# Side-chain substitutions in a minibinder against a Nocardia DUF6301 protein

The target was a DUF6301 family protein from Nocardia.

Target sequence: MRHSRDRKSPTAMHADIESSVRIARLASEFDWTWKLDDLGPFCAAAGWEFVREDNGAPWIRTRLAVNRPVGYIAKLGQRVDYLAIYVTDIADYQAPIELARPALVDHFADLGKQLTNTLGAPARSEPGDNATLRWDLPKTVVLLTASNWGIELDLTRPGYQAEQDEFLLQGDD

Starting binder sequence: KLTKEEILAKLREVRKEFGVKHNVKLNEYEKDGKDYASLIIYKDGDIVHIEVDEDGDVTIETER

Computed backbone of the complex, before any changes:
Amino acid sequence: MRHSRDRKSPTAMHADIESSVRIARLASEFDWTWKLDDLGPFCAAAGWEFVREDNGAPWIRTRLAVNRPVGYIAKLGQRVDYLAIYVTDIADYQAPIELARPALVDHFADLGKQLTNTLGAPARSEPGDNATLRWDLPKTVVLLTASNWGIELDLTRPGYQAEQDEFLLQGDD
Amino acid sequence: KLTKEEILAKLREVRKEFGVKHNVKLNEYEKDGKDYASLIIYKDGDIVHIEVDEDGDVTIETER
Repeated sequence: MRHSRDRKSPTAMHADIESSVRIARLASEFDWTWKLDDLGPFCAAAGWEFVREDNGAPWIRTRLAVNRPVGYIAKLGQRVDYLAIYVTDIADYQAPIELARPALVDHFADLGKQLTNTLGAPARSEPGDNATLRWDLPKTVVLLTASNWGIELDLTRPGYQAEQDEFLLQGDD
Repeated sequence: KLTKEEILAKLREVRKEFGVKHNVKLNEYEKDGKDYASLIIYKDGDIVHIEVDEDGDVTIETER
């Protein structure tokens, strides 16, 4: 028999706006080489933990005030392609989409506004159910992306992003 | 056995079927001695993972 939390109101979908702004500013100033060796110093500066498990891929334990304070590391060997950071709670996919979606729309707007104040105007915006904002900075590309279940902040190697952009061009004609 | 280039071409075909021009992530990796590439597509609020291996096998999974 599981512990029931049904008596409590559904918790509002939380976002950690302050930490998101702080990490975006840190990332914009960090001297990225995009090698795995960056992650120890970057996480130390962020107050986060770079976790290396014996039998698993490395990952990041963040300190964001969200229900999954983790960061995913996309890499090939020693080359880091991007970090994906959850900046809101991640909704239970078995719950109705309507429960979390209005809050996620509001949080995306708030995050987008605060990140624009921090990083300048985004280079690209995509509206819709997976709204996205993109900032092209000298040593990193910052992406804010919404889904039905949460919002992630990606810190992206510029070369990787250029490869993604090239991959997409084949469909323009 | 497909080359990496052929795997990428197959992923481009699948992406076109989803009709998404932006907001994707392409990853290349090796698993169990086989080459793989995957595409994460953000569509209709969902996150869709598409994976193609060197045998041409395609798996599609919506993140939940």

All structures and effects described here came from computation, and none was measured in an experiment.

## 1. N27H/G45A

The starting binder served as the first template, the best design so far against which a candidate was judged. Its N27, in strand 1, grazed target A74, Y82 and Y160, while loop residue G45 hydrogen-bonded through its backbone to target N130 and N148.

Predicted affinity fell sharply, and the template was kept. The candidate had no reliable binding pose. Glycine allows backbone angles that alanine resists, so the loop may have been strained, although H27 could also have contributed.

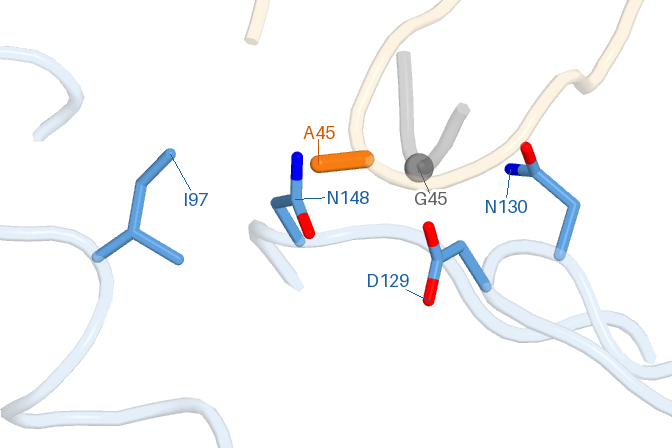
G45A laid onto the template's pose near target D129, N130 and N148, with the old side chain in gray, the new one in orange and target residues in blue. These views use one predicted model apiece and draw its polar contacts as dashes; the text follows the consensus of the predictions, so the two can differ.

## 2. N23H/N27Q

Binder loop residue N23 lay against target T132 and hydrogen-bonded to it and to the backbone of N130. N27 made only glancing contacts.

This candidate came out ahead in the prediction and became the template. H23 packed against target L143 and T145 and hydrogen-bonded to T145, Q27 remained peripheral, and binder R15 gained contact with target F167. An imidazole offers both a flat face and polar atoms, which plausibly suited this mixed patch, but neither substitution was tested alone.

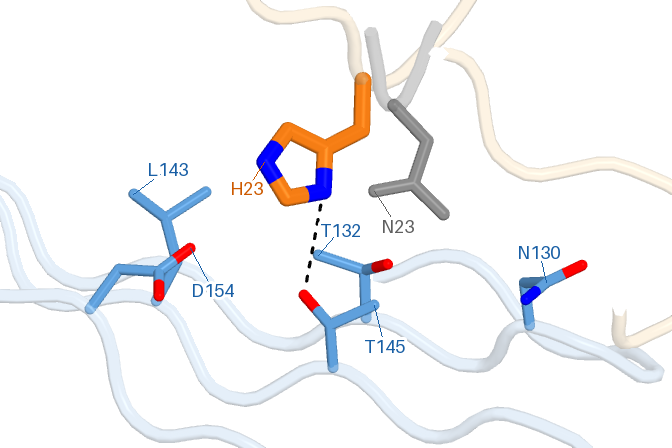
N23H with target N130, T132, L143 and T145.

## 3. D44E

Binder D44 sat in the loop between strands 2 and 3, close to the like charge of target D129, and made backbone hydrogen bonds to target N130 and N148.

Predicted affinity was much lower. E44 kept the bond to N130 but not to N148. Binder H23 shifted toward N130 and lost its packing on T145, and R15 left target F167. Since the charge was unchanged, the extra methylene probably disturbed the seating of the loop.

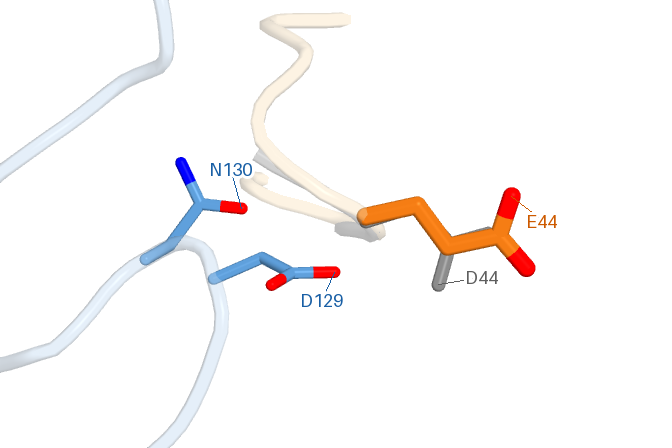
D44E beside target D129 and N130.

## 4. K21G/K25W

Binder loop residue K21 brushed target L168, D172 and D173. K25, in strand 1, rested on target Y82 and formed salt bridges with E152 and D154.

The pair was expected to reduce affinity greatly, and no dependable pose emerged. Replacing the lysine between two carboxylates with a bulky, neutral ring was the likelier cause, though glycine may also have loosened the preceding loop.

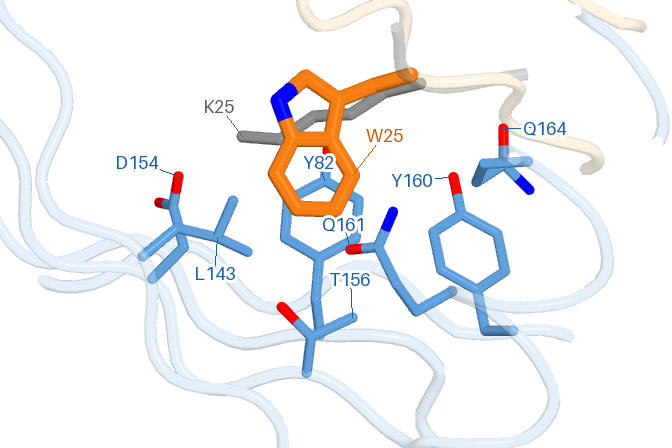
K25W with target Y82, L143, D154 and Y160.

## 5. Q27F

In the template, binder Q27 lightly touched target Y72, A74, K75, Y82 and Y160.

The candidate came out behind in the prediction. F27 merely skimmed Y82 and Y160. Despite the nearby tyrosines, the ring found no close packing, so it probably gave up a flexible polar group for little return.

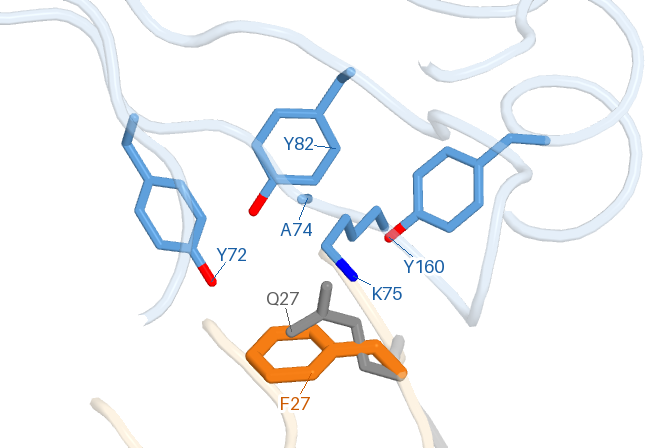
Q27F among target Y72, A74, K75, Y82 and Y160.

## 6. L39N/D46N

Binder L39, in strand 2, packed against target F167. D46, in strand 3, hydrogen-bonded to target N148 and made a backbone hydrogen bond with N130.

Predicted affinity dropped steeply. N46 preserved these bonds, whereas N39 hardly reached F167, and binder R15 lost a salt bridge to target D172. The contacts pointed to the loss of a hydrophobic partner for F167, without excluding an effect of neutralizing D46.

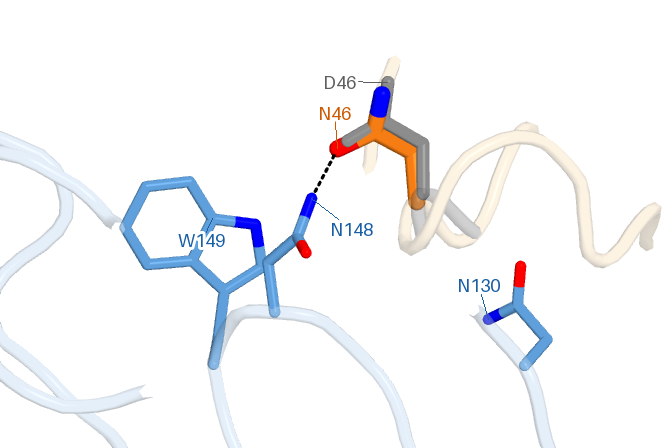
D46N near target N130, N148 and W149.

## 7. I47H

Binder I47, in strand 3, lay against target S147.

Predicted affinity was lower with histidine, which held no consistent contact with the target. The branched isoleucine probably both supported the strand and filled this spot better than a polar ring did.

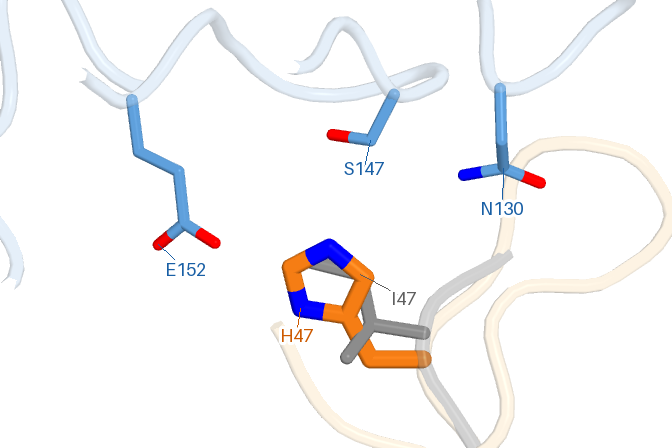
I47H with target N130, S147 and E152.

## 8. H23Y

Binder H23 covered target L143 and T145 and hydrogen-bonded to the latter.

Tyrosine came out far behind in the prediction. Y23 made no lasting target contact, binder D46 lost its backbone bond to target N130, and R15 left F167, although R12 gained packing on target Q170. The site apparently accommodated a small polar ring but not a longer phenol.

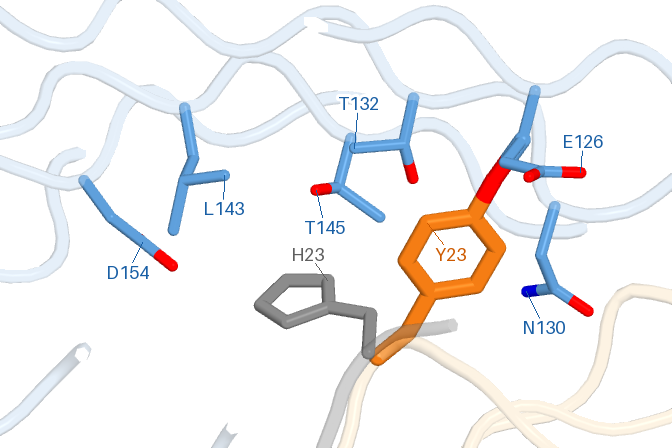
H23Y with target N130, T132, L143 and T145.

## 9. R12M/K25L

Binder R12, in helix 1, packed on target F167 and hydrogen-bonded to Q170. K25 paired with target E152 and D154.

Predicted affinity fell a long way, and the complex could not be modelled with confidence. Both replacements retained hydrocarbon bulk but removed a charged tip, suggesting that packing alone was insufficient at one or both positions.

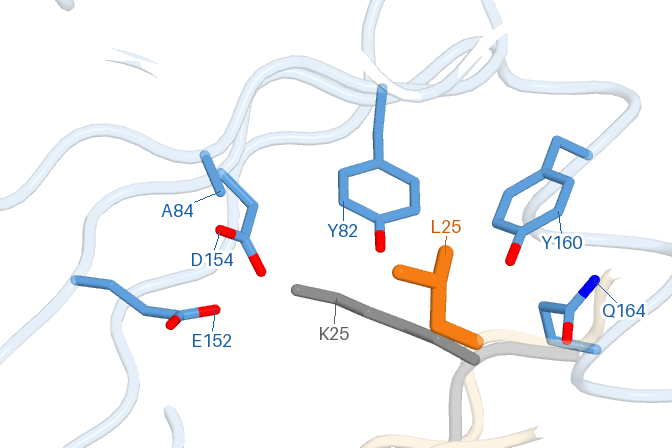
K25L laid onto the template's pose near target Y82, E152 and D154.

## 10. K21F/L39N

Binder K21 lay at the fringe of target L168, D172 and D173, and L39 leaned on target F167.

The combination was expected to reduce affinity substantially. F21 packed on L168 and binder H22 reached target N130, but N39 again scarcely touched F167. Binder R15 lost L168, H23 lost its packing on target T145, and D46 lost its backbone bond to N130. L39N had now appeared in two poor candidates, which implicated it without isolating it.

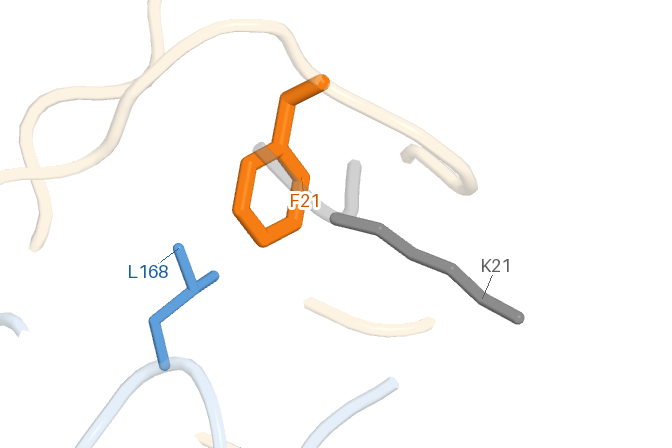
K21F beside target L168, with the old binder laid onto the new pose.

## 11. K25E/R64I

Binder K25 bridged target E152 and D154, while the C-terminal R64 packed against target Y93 and W149.

Predicted affinity was far lower, with no trustworthy pose. A glutamate facing two carboxylates would be expected to repel them. Every replacement of K25 had coincided with loss of the pose, though always alongside a second substitution.

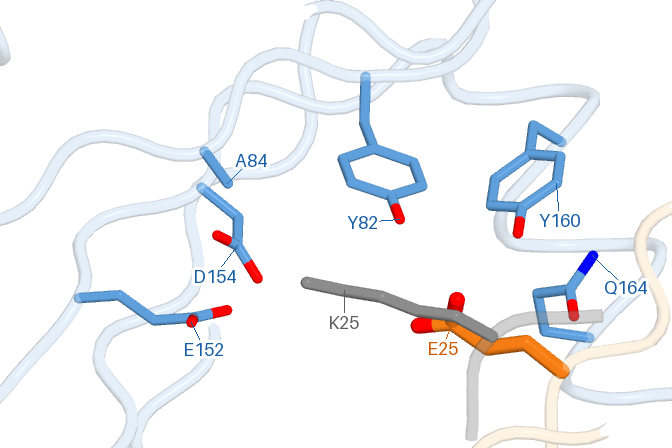
K25E laid onto the template's pose near target Y82, E152 and D154.

## 12. G45P

The backbone of binder G45 hydrogen-bonded to target N130 and N148, including a direct link to the N148 backbone.

This single substitution made predicted affinity plunge and left no credible pose. Proline lacks an amide hydrogen and restricts backbone rotation. Together with the earlier alanine candidate, the result suggested that the turn depended on glycine's small size and conformational freedom.

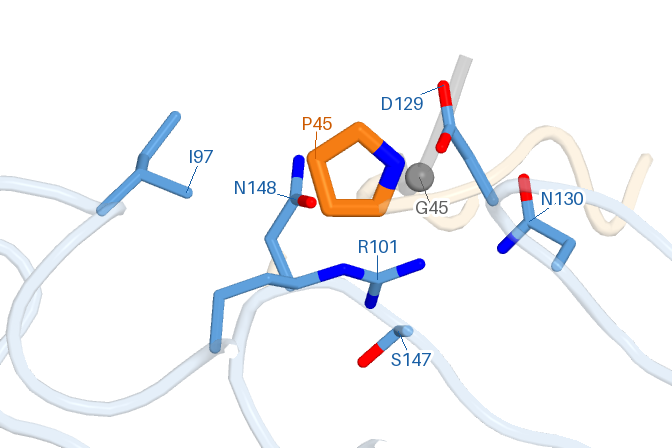
G45P laid onto the template's pose near target D129, N130, S147 and N148.

## 13. L8K/R15V

Both positions lay in the binder's helix 1. L8 grazed target F167, and R15 packed on target F167, L168 and G171 and formed a salt bridge with D172.

Predicted affinity rose, and the candidate became the template. K8 still only grazed F167, and V15 retained just its F167 contact. Binder R12 gained packing on target Q170 and G171, while R64 lost its packing on target Y93. The smaller valine may have let R12 settle against the target helix, but the two substitutions could not be separated. The D172 salt bridge was evidently dispensable.

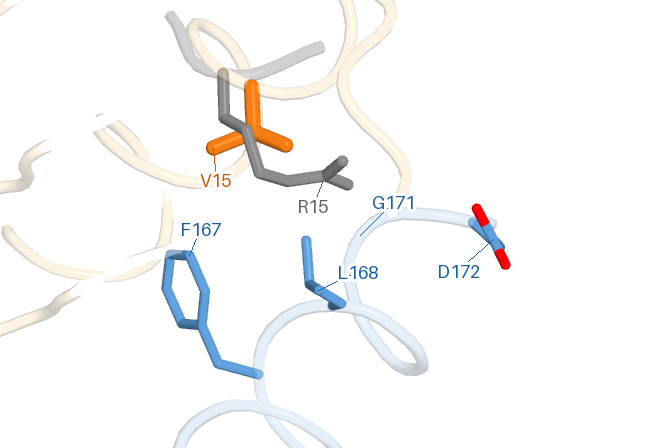
R15V with target F167, L168, G171 and D172.

## 14. R12S/D44A

Binder R12 now stretched across target F167, Q170 and G171, hydrogen-bonding to Q170. D44 remained near target D129, with its backbone bonded to N130.

The candidate finished well behind in the prediction. S12 touched only F167, and A44 kept the backbone bond. Serine was probably too short to replace arginine, although alanine may also have deprived the loop of a stabilizing polar side chain.

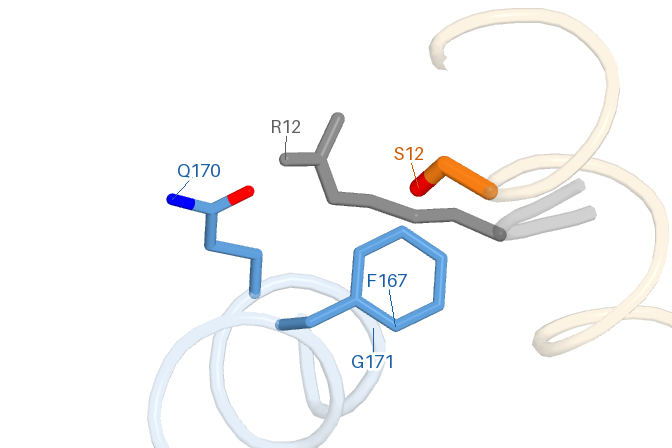
R12S with target F167, Q170 and G171.

## 15. D44N

This substitution exchanged the binder's carboxylate near target D129 for an amide, at a residue whose backbone bonded to target N130.

Predicted affinity was essentially unchanged, and the template retained D44. N44 preserved the backbone bond, and removing the like charge brought no evident benefit. Set beside the glutamate result, this suggested that side-chain size mattered more than charge.

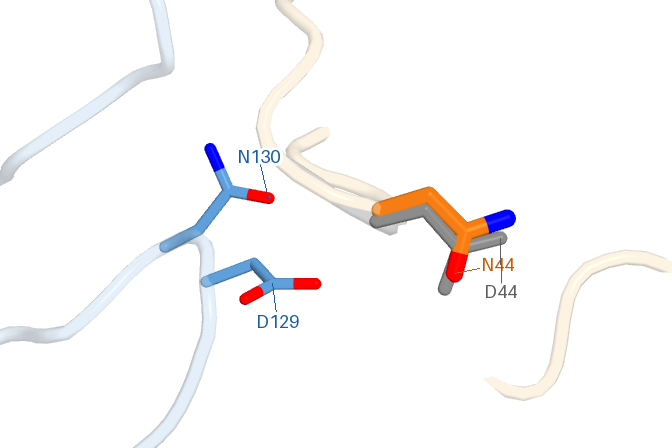
D44N beside target D129 and N130.

## 16. R64K

Binder R64 rested against target W149.

Lysine was expected to reduce affinity. K64 lost the W149 packing and only brushed target Y93. Because the positive charge was conserved, the difference may have reflected arginine's flat guanidinium group, which lies well against aromatic rings.

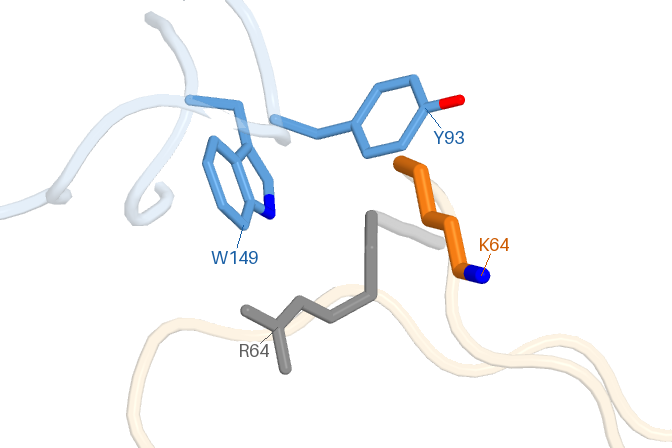
R64K near target Y93 and W149.

## 17. L11A

Binder L11, in helix 1, made marginal contact with target F167.

Predicted affinity was higher, and the substitution was carried into the template. A11 itself remained marginal, but binder K8 and V24 now packed on F167, and Q27 hydrogen-bonded to target D81. R64 lost its packing on target W149. Removing bulk probably allowed neighboring side chains to close around F167.

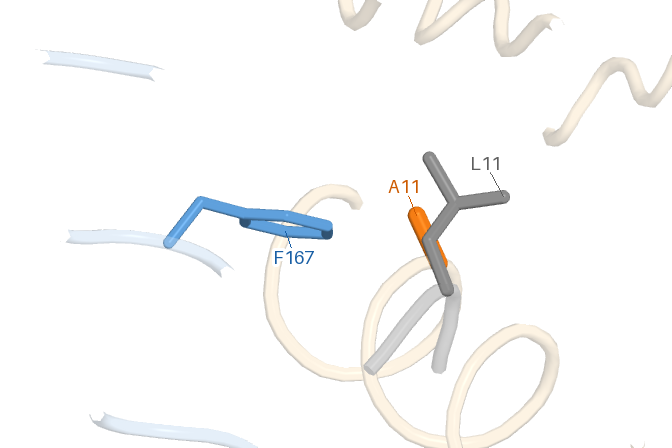
L11A beside target F167.

## 18. A11L/R64E

Binder A11 lay just within reach of target F167, and R64 lightly touched target Y93 and W149.

The candidate came out far behind in the prediction. L11 packed on F167, but binder K8 and V24 no longer did, and R12 lost a hydrogen bond to the F167 backbone. E64 only grazed W149. Leucine again seemed to crowd out its neighbors, and the charge reversal at the terminus may have added to the loss.

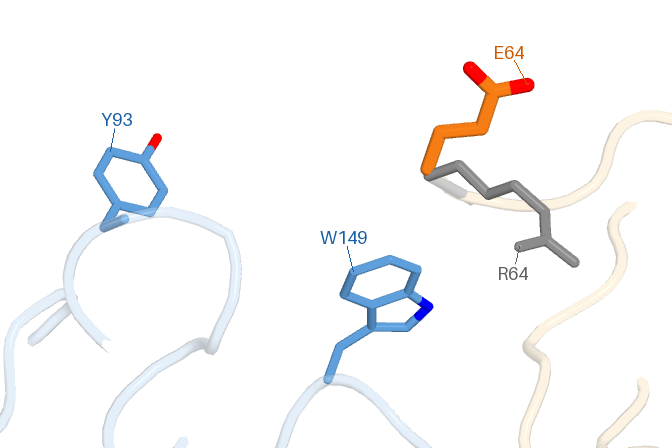
R64E near target Y93 and W149.

## The resulting design

Candidate 17, carrying L8K/L11A/R15V/N23H/N27Q, was the best overall. Its predicted affinity was far higher than that of the starting binder, and its interface was modelled with confidence.

Final binder sequence: KLTKEEIKAKAREVVKEFGVKHHVKLQEYEKDGKDYASLIIYKDGDIVHIEVDEDGDVTIETER

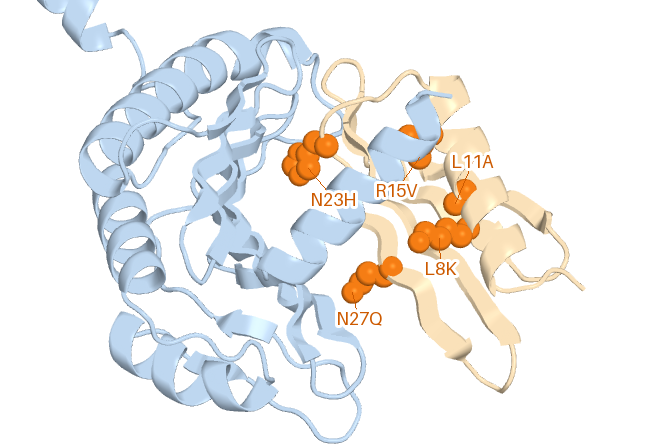
The final complex, with the target in pale blue, the binder in pale orange and side chains that differ from the start as orange spheres.

## What the target wants from a binder

Around target F167, the predictions favored a well-fitted group of binder side chains: K8, R12, V15, V24, L26 and L39. A small residue at 11 appeared to make room for them, and the long R12 also reached target Q170 and G171. Bulk at 11 was disfavored, as were candidates with serine or methionine at 12 or asparagine at 39.

On the target's sheet, the predictions favored lysine at binder position 25 opposite E152 and D154, histidine over tyrosine at 23 against L143 and T145, and glutamine over phenylalanine at 27. The binder's L26 backbone bonded to target Y160 and Q164, and its Y42 to E152, though neither residue was varied.

Binder residues 43 to 46 held target N130 and N148 largely through backbone hydrogen bonds. Here the predictions favored glycine at 45, aspartate or asparagine at 44, and isoleucine at the adjoining position 47. At the terminus, arginine was preferred to lysine, although its contacts faded in the best design. The changes most clearly to be avoided were those that stiffened the turn, lengthened residue 44, enlarged the ring at 23 or, judging from paired substitutions, removed the positive charge at 25.